# Tuning a nanobody against a single-strand DNA-binding protein

The starting design is a 123-residue nanobody that sits across a short helix, and the strands and loops beside it, on a single-strand DNA-binding protein from Streptosporangiaceae. All structures here are computed models, so every effect on binding is a prediction rather than a measurement.

Target: MDRNEVVLVGRLSAVPEQRSMPSGDTLTTWKVIVKRRPGPGRSRRPCDIVPCVTFDPEVADALAAIEARTMIEMTGSLRSRIFGPNGAKVWRYEVEAKTVAPVEPSLSEPSPEPTEPAEPSAPRSVSDLAGVA

Starting nanobody: QVQLVETGGGLVQAGGSLRLSCVASGGTFSIVAMGWFRQAPGKERDFVAGIVWRNGKAYYQDSVKGRFTISRDNAKNTVYLQMNSLKPEDTAVYYCKAAARISPDSPELYYVWGRGTLVTVSS

The two are predicted to dock like this:
């Protein structure tokens, strides 16, 4: 029996972006920042930035009700996609989410690195592909 | 253009209650979610509670679970935050936030913040 399960606990990087597909479905995309454990070896990055997607309106609505910097737990499946023109195709991996919910920050280190509480006033665009209003 | 107006802040003694309201108005828009955030002096703005507009599902920061309740009135484009058993640590400026679309056909969400309402909890 095949198995493809991913669980991530980390922070929402930015507000999710949404895009209409030709099928009539809405694609929602976001990124989750997951800190790497400190270790005895060298670390090239302090965290992983994991690209995530969903077509599920329930998941998209939950993300809209949460917010950037919020600690979340999500479950899903690892998906591969092929992009690019013929002769120059590239593989990309992302997590397709099934569930998303906020989690207790007290289960891990103290408050995450603070970033952007004042986001709304800087970008006043009605059509912001970076996921801000 | 959507505007958010918060009301209901003020001074209250520890153990007391307050109810915040936030009304979304202006222009044509479709609300997807609304929520509350707070910023204490010298601290970052933190998530408090959020509510999905379509089905009313609510999410809470753990520190307020059981004490705070978020609710909505679809007809009035209003979100509420009932705050019970208030503690001095709840002292902050409380901001309303909305995630909205310009029209149901628009794929893009945009976010609007209110100007905030001060809640002070004294001992």
């Amino acid at each position: 029996m095949d198995r493809n399960e991913v669980v991530l606990v980390g922070r929402l990087s930015a507000v999710p972006e949404q895009r209409s597909m030709p099928s009539g479905d809405t694609l929602t995309t976001w990124k989750v920042i997951v800190k790497r454990r400190p270790g005895p070896g060298r670390s090239r990055r302090p965290c992983d930035i994991v690209p995530c997607v969903t077509f599920d309106p329930e998941v998209a609505d939950a993300l809209a009700a949460i917010e950037a910097r919020t600690m979340i737990e999500m479950t899903g499946s690892l998906r591969s996609r092929i992009f690019g023109p013929n002769g120059a195709k590239v593989w990309r991996y992302e997590v397709e989410a099934k569930t998303v919910a906020p989690v207790e920050p007290s289960l891990s280190e103290p408050s995450p690195e603070p970033t952007e509480p004042a986001e709304p006033s800087a970008p006043r665009s009605v059509s912001d592909l970076a996921g801000v209003a | 253009q959507v505007q958010l107006v918060e009301t209901g802040g003020g001074l209250v003694q520890a153990g007391g209650s307050l109810r915040l309201s936030c009304v979304a108005s202006g222009g044509t828009f479709s609300i997807v979610a609304m929520g509350w955030f707070r910023q204490a002096p010298g601290k970052e703005r933190d998530f408090v509670a959020g509510i999905v507009w379509r089905n009313g599902k609510a999410y809470y920061q753990d520190s307020v679970k059981g004490r705070f309740t978020i609710s909505r009135d679809n007809a009035k484009n209003t979100v509420y935050l009932q705050m019970n058993s208030l503690k001095p640590e709840d002292t902050a400026v409380y901001y309303c936030k909305a995630a909205a679309r310009i029209s149901p056909d628009s794929p893009e969400l945009y976010y609007v913040w209110g100007r905030g309402t001060l809640v002070t909890v004294s001992s």

Numbering runs sequentially along each chain, without an antibody scheme, and residues belong to the binder unless marked as the target's.

In CDR1, A33 rests on target A64 and A65. In CDR2, V52 touches target D61, R54 forms salt bridges with target E58 and D61, N55 hydrogen-bonds to target E58, and Y59 lies against target A62 and P102. In CDR3, K97 pairs with target E67, R101 hydrogen-bonds to target Q18, and Y111 meets target V15. Framework F37 and R45 touch target E67 and P117 respectively, while D62 sits near the like-charged target E104.

## S30G

S30, in CDR1, has no steady contact with the target. Can the S30G variant out-bind the starting design in the model?

Yes, it can. G30 makes no steady contact either, but the pose shifts: P107 settles against target Q18, and R101 loses its hydrogen bond there. Glycine may act indirectly, by freeing the loop's backbone. This variant becomes the parent sequence, the best design so far, which changes only when a variant beats it.

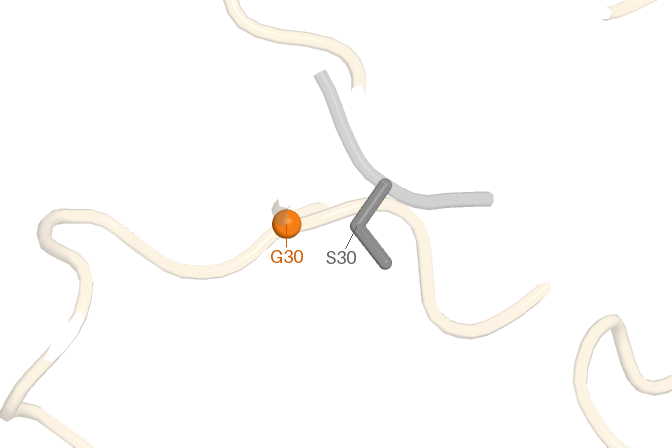
S30G, with no target residue near enough to draw; close-ups show old side chains in gray, new ones in orange and target residues in blue. Only one of the repeated predictions is pictured each time, with dashes for its possible hydrogen bonds; the text counts only contacts that most of the models share.

## Y59I+Y110V+Y111G

Y59 lies on target A62 and P102, Y111 meets target V15 and E67, and Y110 has no steady partner. Does Y59I+Y110V+Y111G raise, lower or preserve predicted binding?

It lowers it. In a shifted pose, I59 keeps both neighbors and V110 still has none, while G111 only grazes target V15. Losing aromatic surface plausibly costs packing, though no substitution is isolated.

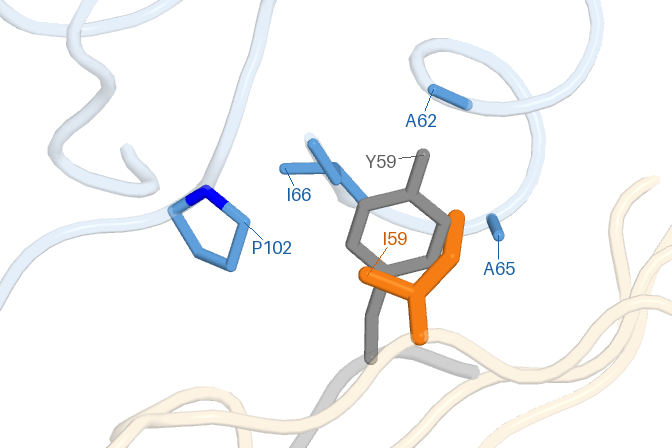
Y59I beside target A62, A65, I66 and P102.

## V32S+R54H

V32 brushes target D61 and A64, and R54 forms a salt bridge with target D61. Does V32S+R54H enhance modeled binding?

No, it reduces it. The pose shifts, with S32 hydrogen-bonding to target D61, H54 leaning on target E58 and K65 pairing with target E104. These gains apparently fail to offset the loss of the R54 bridge and of P107's contact with target Q18 and R19.

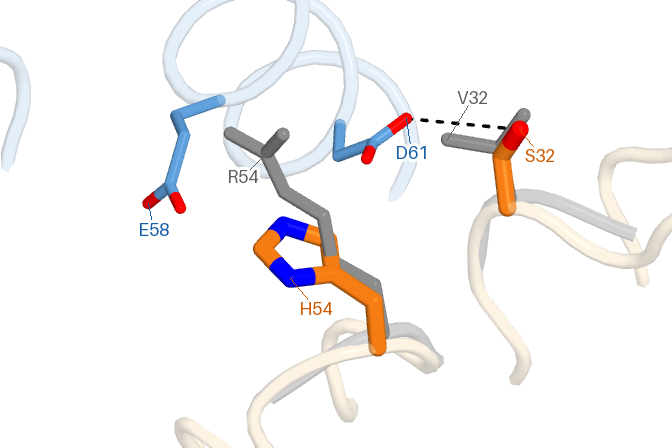
V32S and R54H near target E58 and D61, with the old binder laid onto the new pose.

## V32I+P107D

V32 lightly touches target D61 and A64, while P107 rests on the target strand at Q18, R19 and S20. Can V32I+P107D out-bind the parent sequence?

No, it is predicted to fall far short. No reliable pose emerges, so the new contacts are unknown. Aspartate may be costly to bury where proline's ring lay, or isoleucine may crowd the target helix.

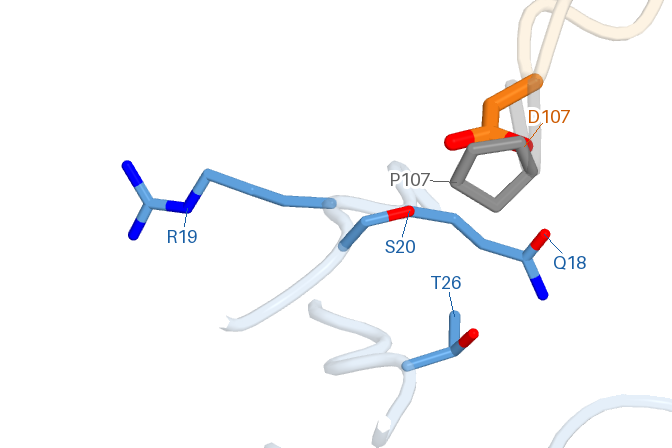
P107D beside target Q18, R19, S20 and T26.

## K97L

K97 lies against target E67. Does K97L raise, lower or preserve computed binding?

It lowers it sharply, and the binder cannot be placed with confidence. A branched hydrocarbon probably makes a poor replacement for a flexible, positive side chain beside a carboxylate.

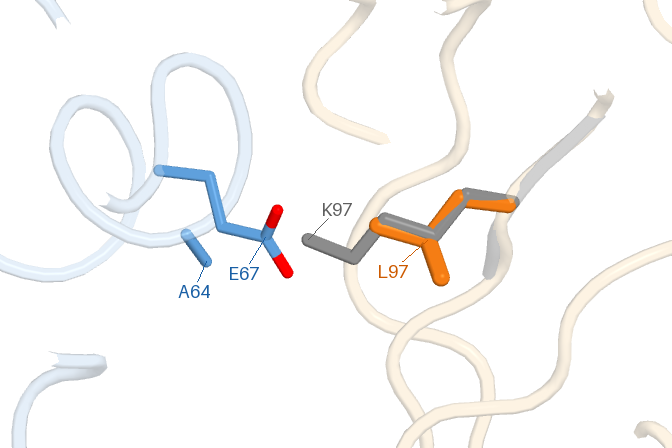
K97L near target A64 and E67, laid onto the earlier pose.

## K97R+P107A+E108Y

K97 contacts target E67, P107 covers target Q18 to S20, and E108 grazes target Q18. Is K97R+P107A+E108Y expected to enhance binding?

No, predicted binding drops. R97 keeps its contact and adds hydrogen bonds to the backbone of target A64 and I66, and R101 regains its bond to target Q18. Y108 remains marginal, and A107 no longer reaches target S20. Losing the proline may outweigh the added bonds.

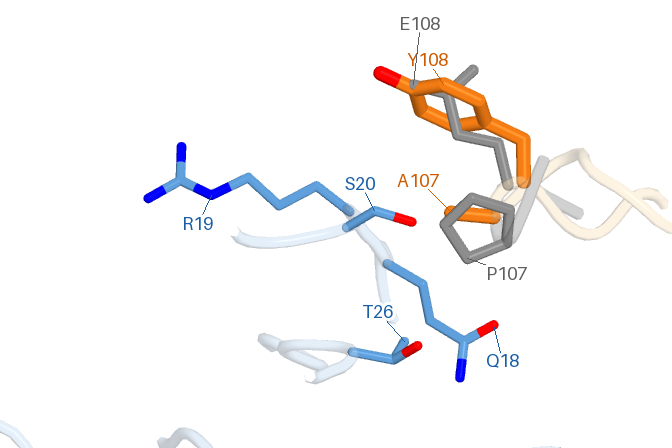
P107A and E108Y beside target Q18, R19, S20 and T26.

## A33F+G50V+P107H

A33 rests on target A64 and A65, G50 just reaches target A65, and P107 covers target Q18 to S20. Can A33F+G50V+P107H out-bind the parent sequence?

No, modeled binding is far weaker, with no dependable pose. All three substitutions add bulk close to the target, so crowding is a reasonable guess.

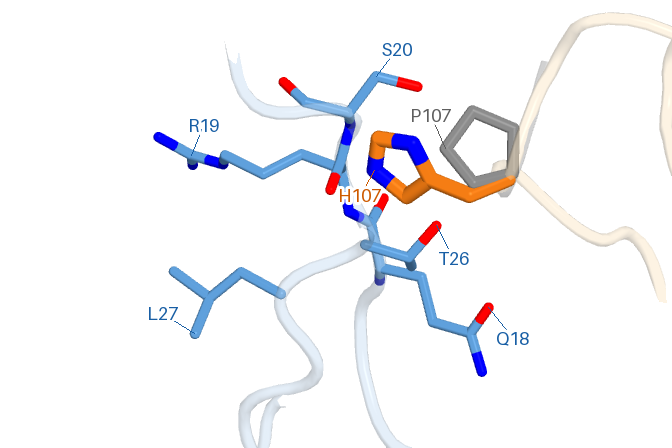
P107H near target Q18, R19, S20, T26 and L27, laid onto the earlier pose.

## P107G

P107 presses against target Q18, R19 and S20. Does P107G alone raise, lower or preserve predicted binding?

It lowers it. G107 makes a backbone hydrogen bond to target S20 but gives up the packing. Proline probably supplies both contact surface and loop stiffness, which one hydrogen bond does not replace.

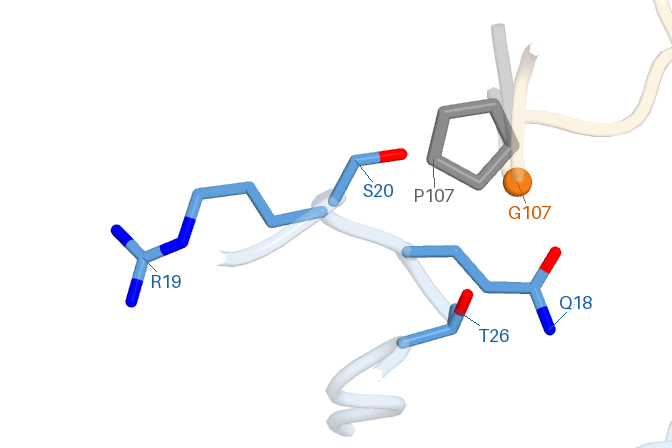
P107G beside target Q18, R19, S20 and T26.

## I51L+R54P+Y110F

I51 skims target A65, R54 pairs with target D61, and Y110 makes no lasting contact. Does I51L+R54P+Y110F enhance computed binding?

No, it greatly reduces it, leaving the pose uncertain. Proline removes a charge and a backbone hydrogen-bond donor and may distort CDR2, although the other substitutions could contribute.

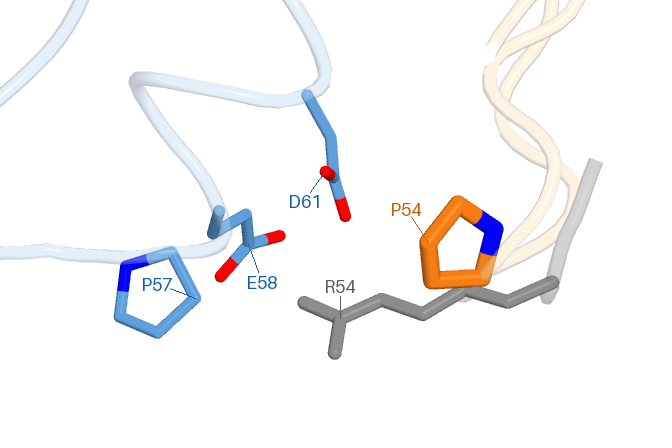
R54P near target P57, E58 and D61, laid onto the earlier pose.

## I51F+Y59N+Y111F

I51 skims target A65, Y59 lies on target A62 and P102, and Y111 meets target V15 and E67. Can I51F+Y59N+Y111F out-bind the parent sequence?

No, it is predicted to fall short. The binder docks differently: F51 grazes target P22 and S23, N59 hydrogen-bonds to the backbone of target S23, and F111 lies on target R19 and M21. The move suggests that one or more of the old residues support the original placement.

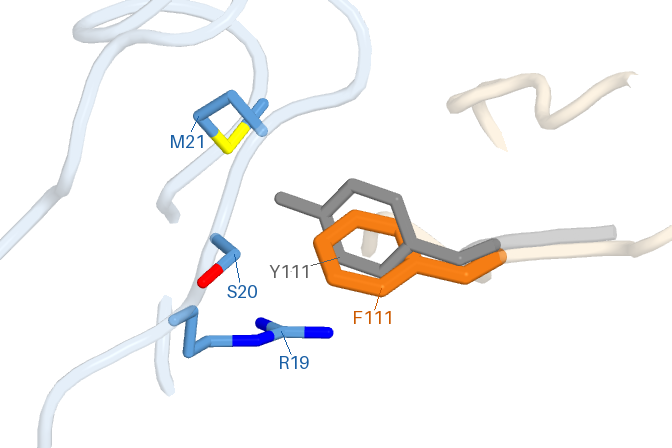
Y111F near target R19, S20 and M21, with the old binder laid onto the new pose.

## R54K+E108Q+Y110H

R54 bridges to target D61, E108 grazes target Q18, and Y110 has no steady partner. Does R54K+E108Q+Y110H raise, lower or preserve modeled binding?

It raises it. Q108 hydrogen-bonds to the backbone of target P16 and Q18, while K54 only brushes target D61 and H110 makes no steady contact. Unlike glutamate, glutamine can donate hydrogen bonds as well as accept them, which may explain the gain, though its share is not isolated. All three substitutions enter the parent sequence.

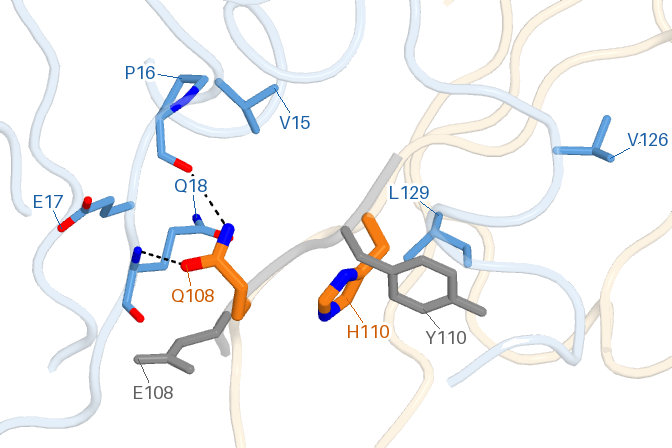
E108Q and Y110H with target V15 to Q18, V126 and L129.

## A33I+K97W

A33 rests on target A64 and A65, and K97 now hydrogen-bonds to the backbone of target A64. Does A33I+K97W enhance predicted binding?

No, it reduces it severely, and no trustworthy pose is found. Both larger side chains may crowd the end of the target helix, and tryptophan also removes the positive charge near target E67.

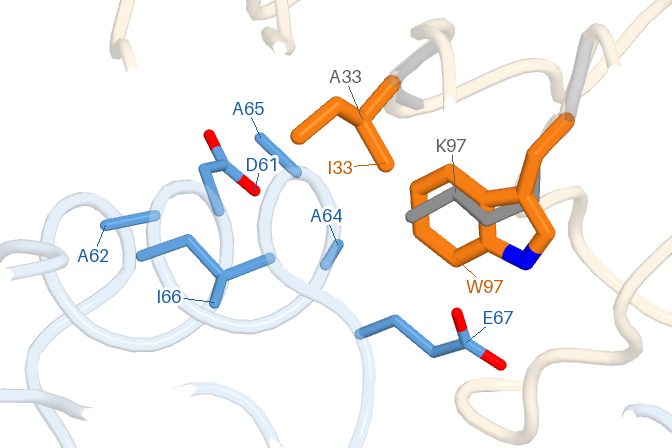
A33I and K97W near target D61, A62 and A64 to E67, laid onto the earlier pose.

## G50E+A99P

G50 just reaches target A65, and A99 sits against target A64. Can G50E+A99P out-bind the parent sequence?

No, it falls far short in the model, without a settled pose. Glutamate may force bulk and negative charge against an already acidic region, and proline may bend CDR3 unfavorably.

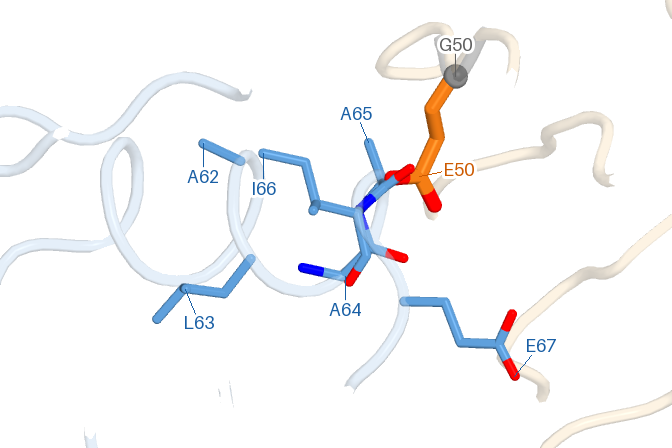
G50E near target A62 to E67, laid onto the earlier pose.

## G50R

G50 has only a glancing contact with target A65. Does G50R raise, lower or preserve expected binding?

It lowers it greatly, and the binder finds no convincing placement. Since variants carrying valine or glutamate here also fare badly, limited room is a likelier explanation than the sign of the charge.

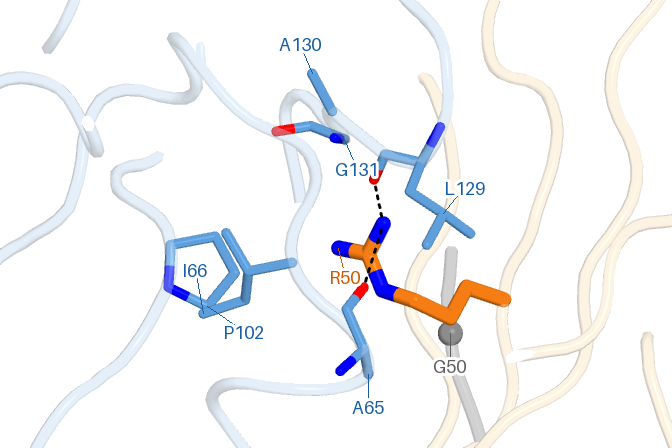
G50R with target A65, I66, P102 and L129 to G131.

## K97R+P107S+Q108S

K97 bonds to the target backbone at A64, and Q108 to the target backbone at P16 and Q18. P107 lies on target Q18, R19 and T26. Does K97R+P107S+Q108S enhance modeled binding?

No, it reduces it. R97 keeps the backbone bond and leans on target E67, which Y111 lets go. S107 trades packing for a hydrogen bond to target S20, and S108 scarcely reaches target Q18. The two serines seem too small to hold the strand as well.

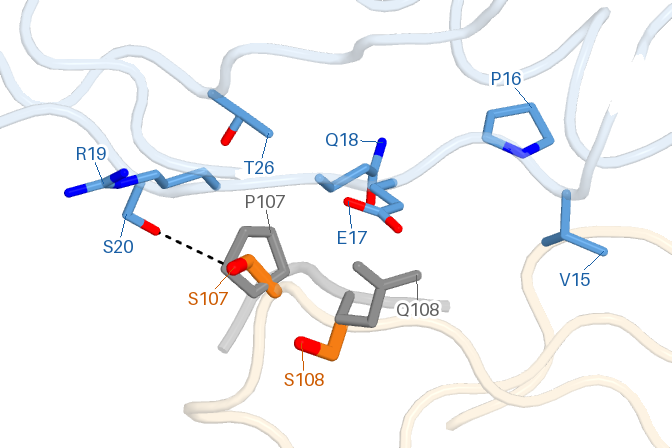
P107S and Q108S beside target V15 to S20 and T26.

## G50S+Y111R

G50 grazes target A65, and Y111 meets target V15 and E67. Can G50S+Y111R out-bind the parent sequence?

Yes, it is predicted to. S50 rests on target A65 and hydrogen-bonds to its backbone, while R111 keeps contact with target V15. As the pose shifts, V32 closes onto target D61 and A64, K97 forms a salt bridge with target E67, and F47 leaves target I66, T70 and P102.

Serine seems small enough to fit while adding a donor, and arginine may suit the acidic surroundings, but their effects cannot be separated. Both join the parent sequence.

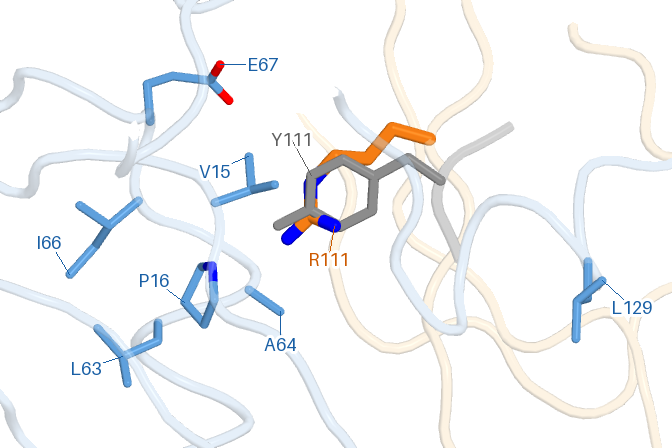
Y111R with target V15, P16, L63, A64, I66, E67 and L129.

## S50A+P107S

S50 touches and hydrogen-bonds to target A65, and P107 covers target Q18, R19, S20 and T26. Does S50A+P107S raise, lower or preserve computed binding?

It lowers it by a wide margin. A50 still touches target A65 but loses the bond, and S107 keeps only target T26. The shifted pose gains a salt bridge from E44 to target R69, apparently too little to make up for weakening two anchors at once.

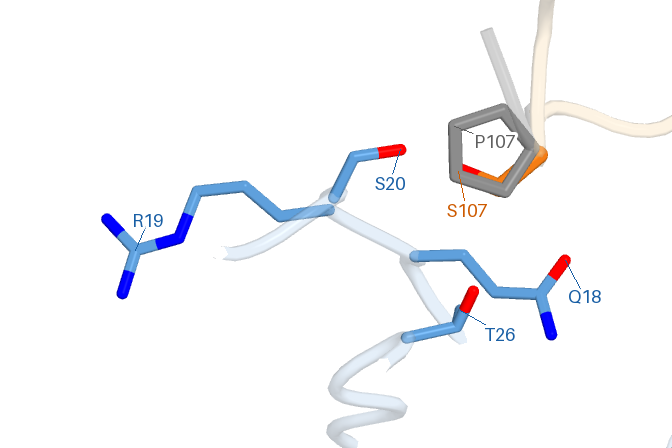
P107S beside target Q18, R19, S20 and T26.

## A33S+A99Y+L109I

A33 rests on target A64 and A65, A99 brushes target A64, and L109 lies against target Q18. Does A33S+A99Y+L109I enhance predicted binding?

No, it reduces it heavily. With no reliable pose, contacts cannot explain the loss. Tyrosine may be too large beside the target helix, though either subtler substitution could also matter.

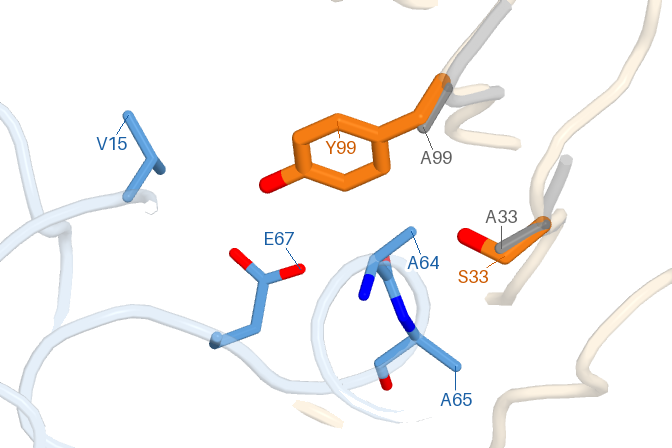
A33S and A99Y near target V15, A64, A65 and E67, laid onto the earlier pose.

## S30G+G50S+R54K+E108Q+Y110H+Y111R

The best design overall carries these six substitutions. It is predicted to bind far better than the starting design, and its interface is modeled with confidence.

Final nanobody: QVQLVETGGGLVQAGGSLRLSCVASGGTFGIVAMGWFRQAPGKERDFVASIVWKNGKAYYQDSVKGRFTISRDNAKNTVYLQMNSLKPEDTAVYYCKAAARISPDSPQLHRVWGRGTLVTVSS

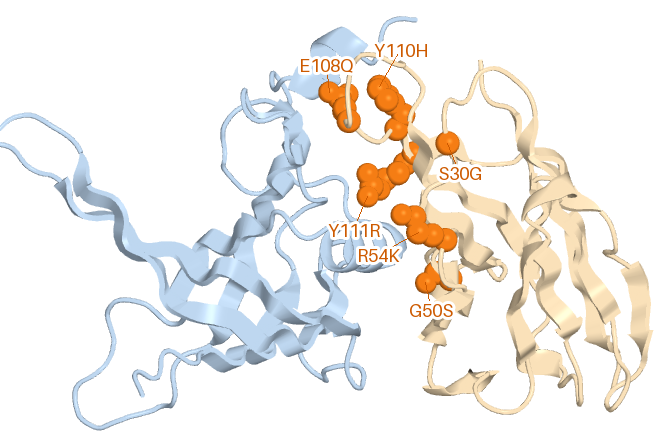
The final complex, with the target pale blue, the binder pale orange and side chains that differ from the start as orange spheres.

Against the target helix from D61 to A65, the predictions favor compact side chains: V32, A33, V52 and S50, which can hydrogen-bond to the target backbone. Y59 extends this surface to target P102. Beside target E67, they favor a flexible positive residue, K97, accompanied by F37.

On the target strand from Q18 to S20, they favor proline at 107, with L109 alongside and R111 reaching target V15. Every variant that replaces P107 does worse. Glutamine at 108 arrives in an improved variant, though its backbone bonds are not among the final design's main contacts. Glycine at 30 helps without steady contact, and the salt bridge at 54 appears dispensable.

The predictions argue against large residues at 50, hydrophobic replacements for K97, and trading P107's packing for a lone hydrogen bond. Bulk at 33 or 99 and proline at 54 or 99 also look unfavorable, though that evidence comes only from combined substitutions.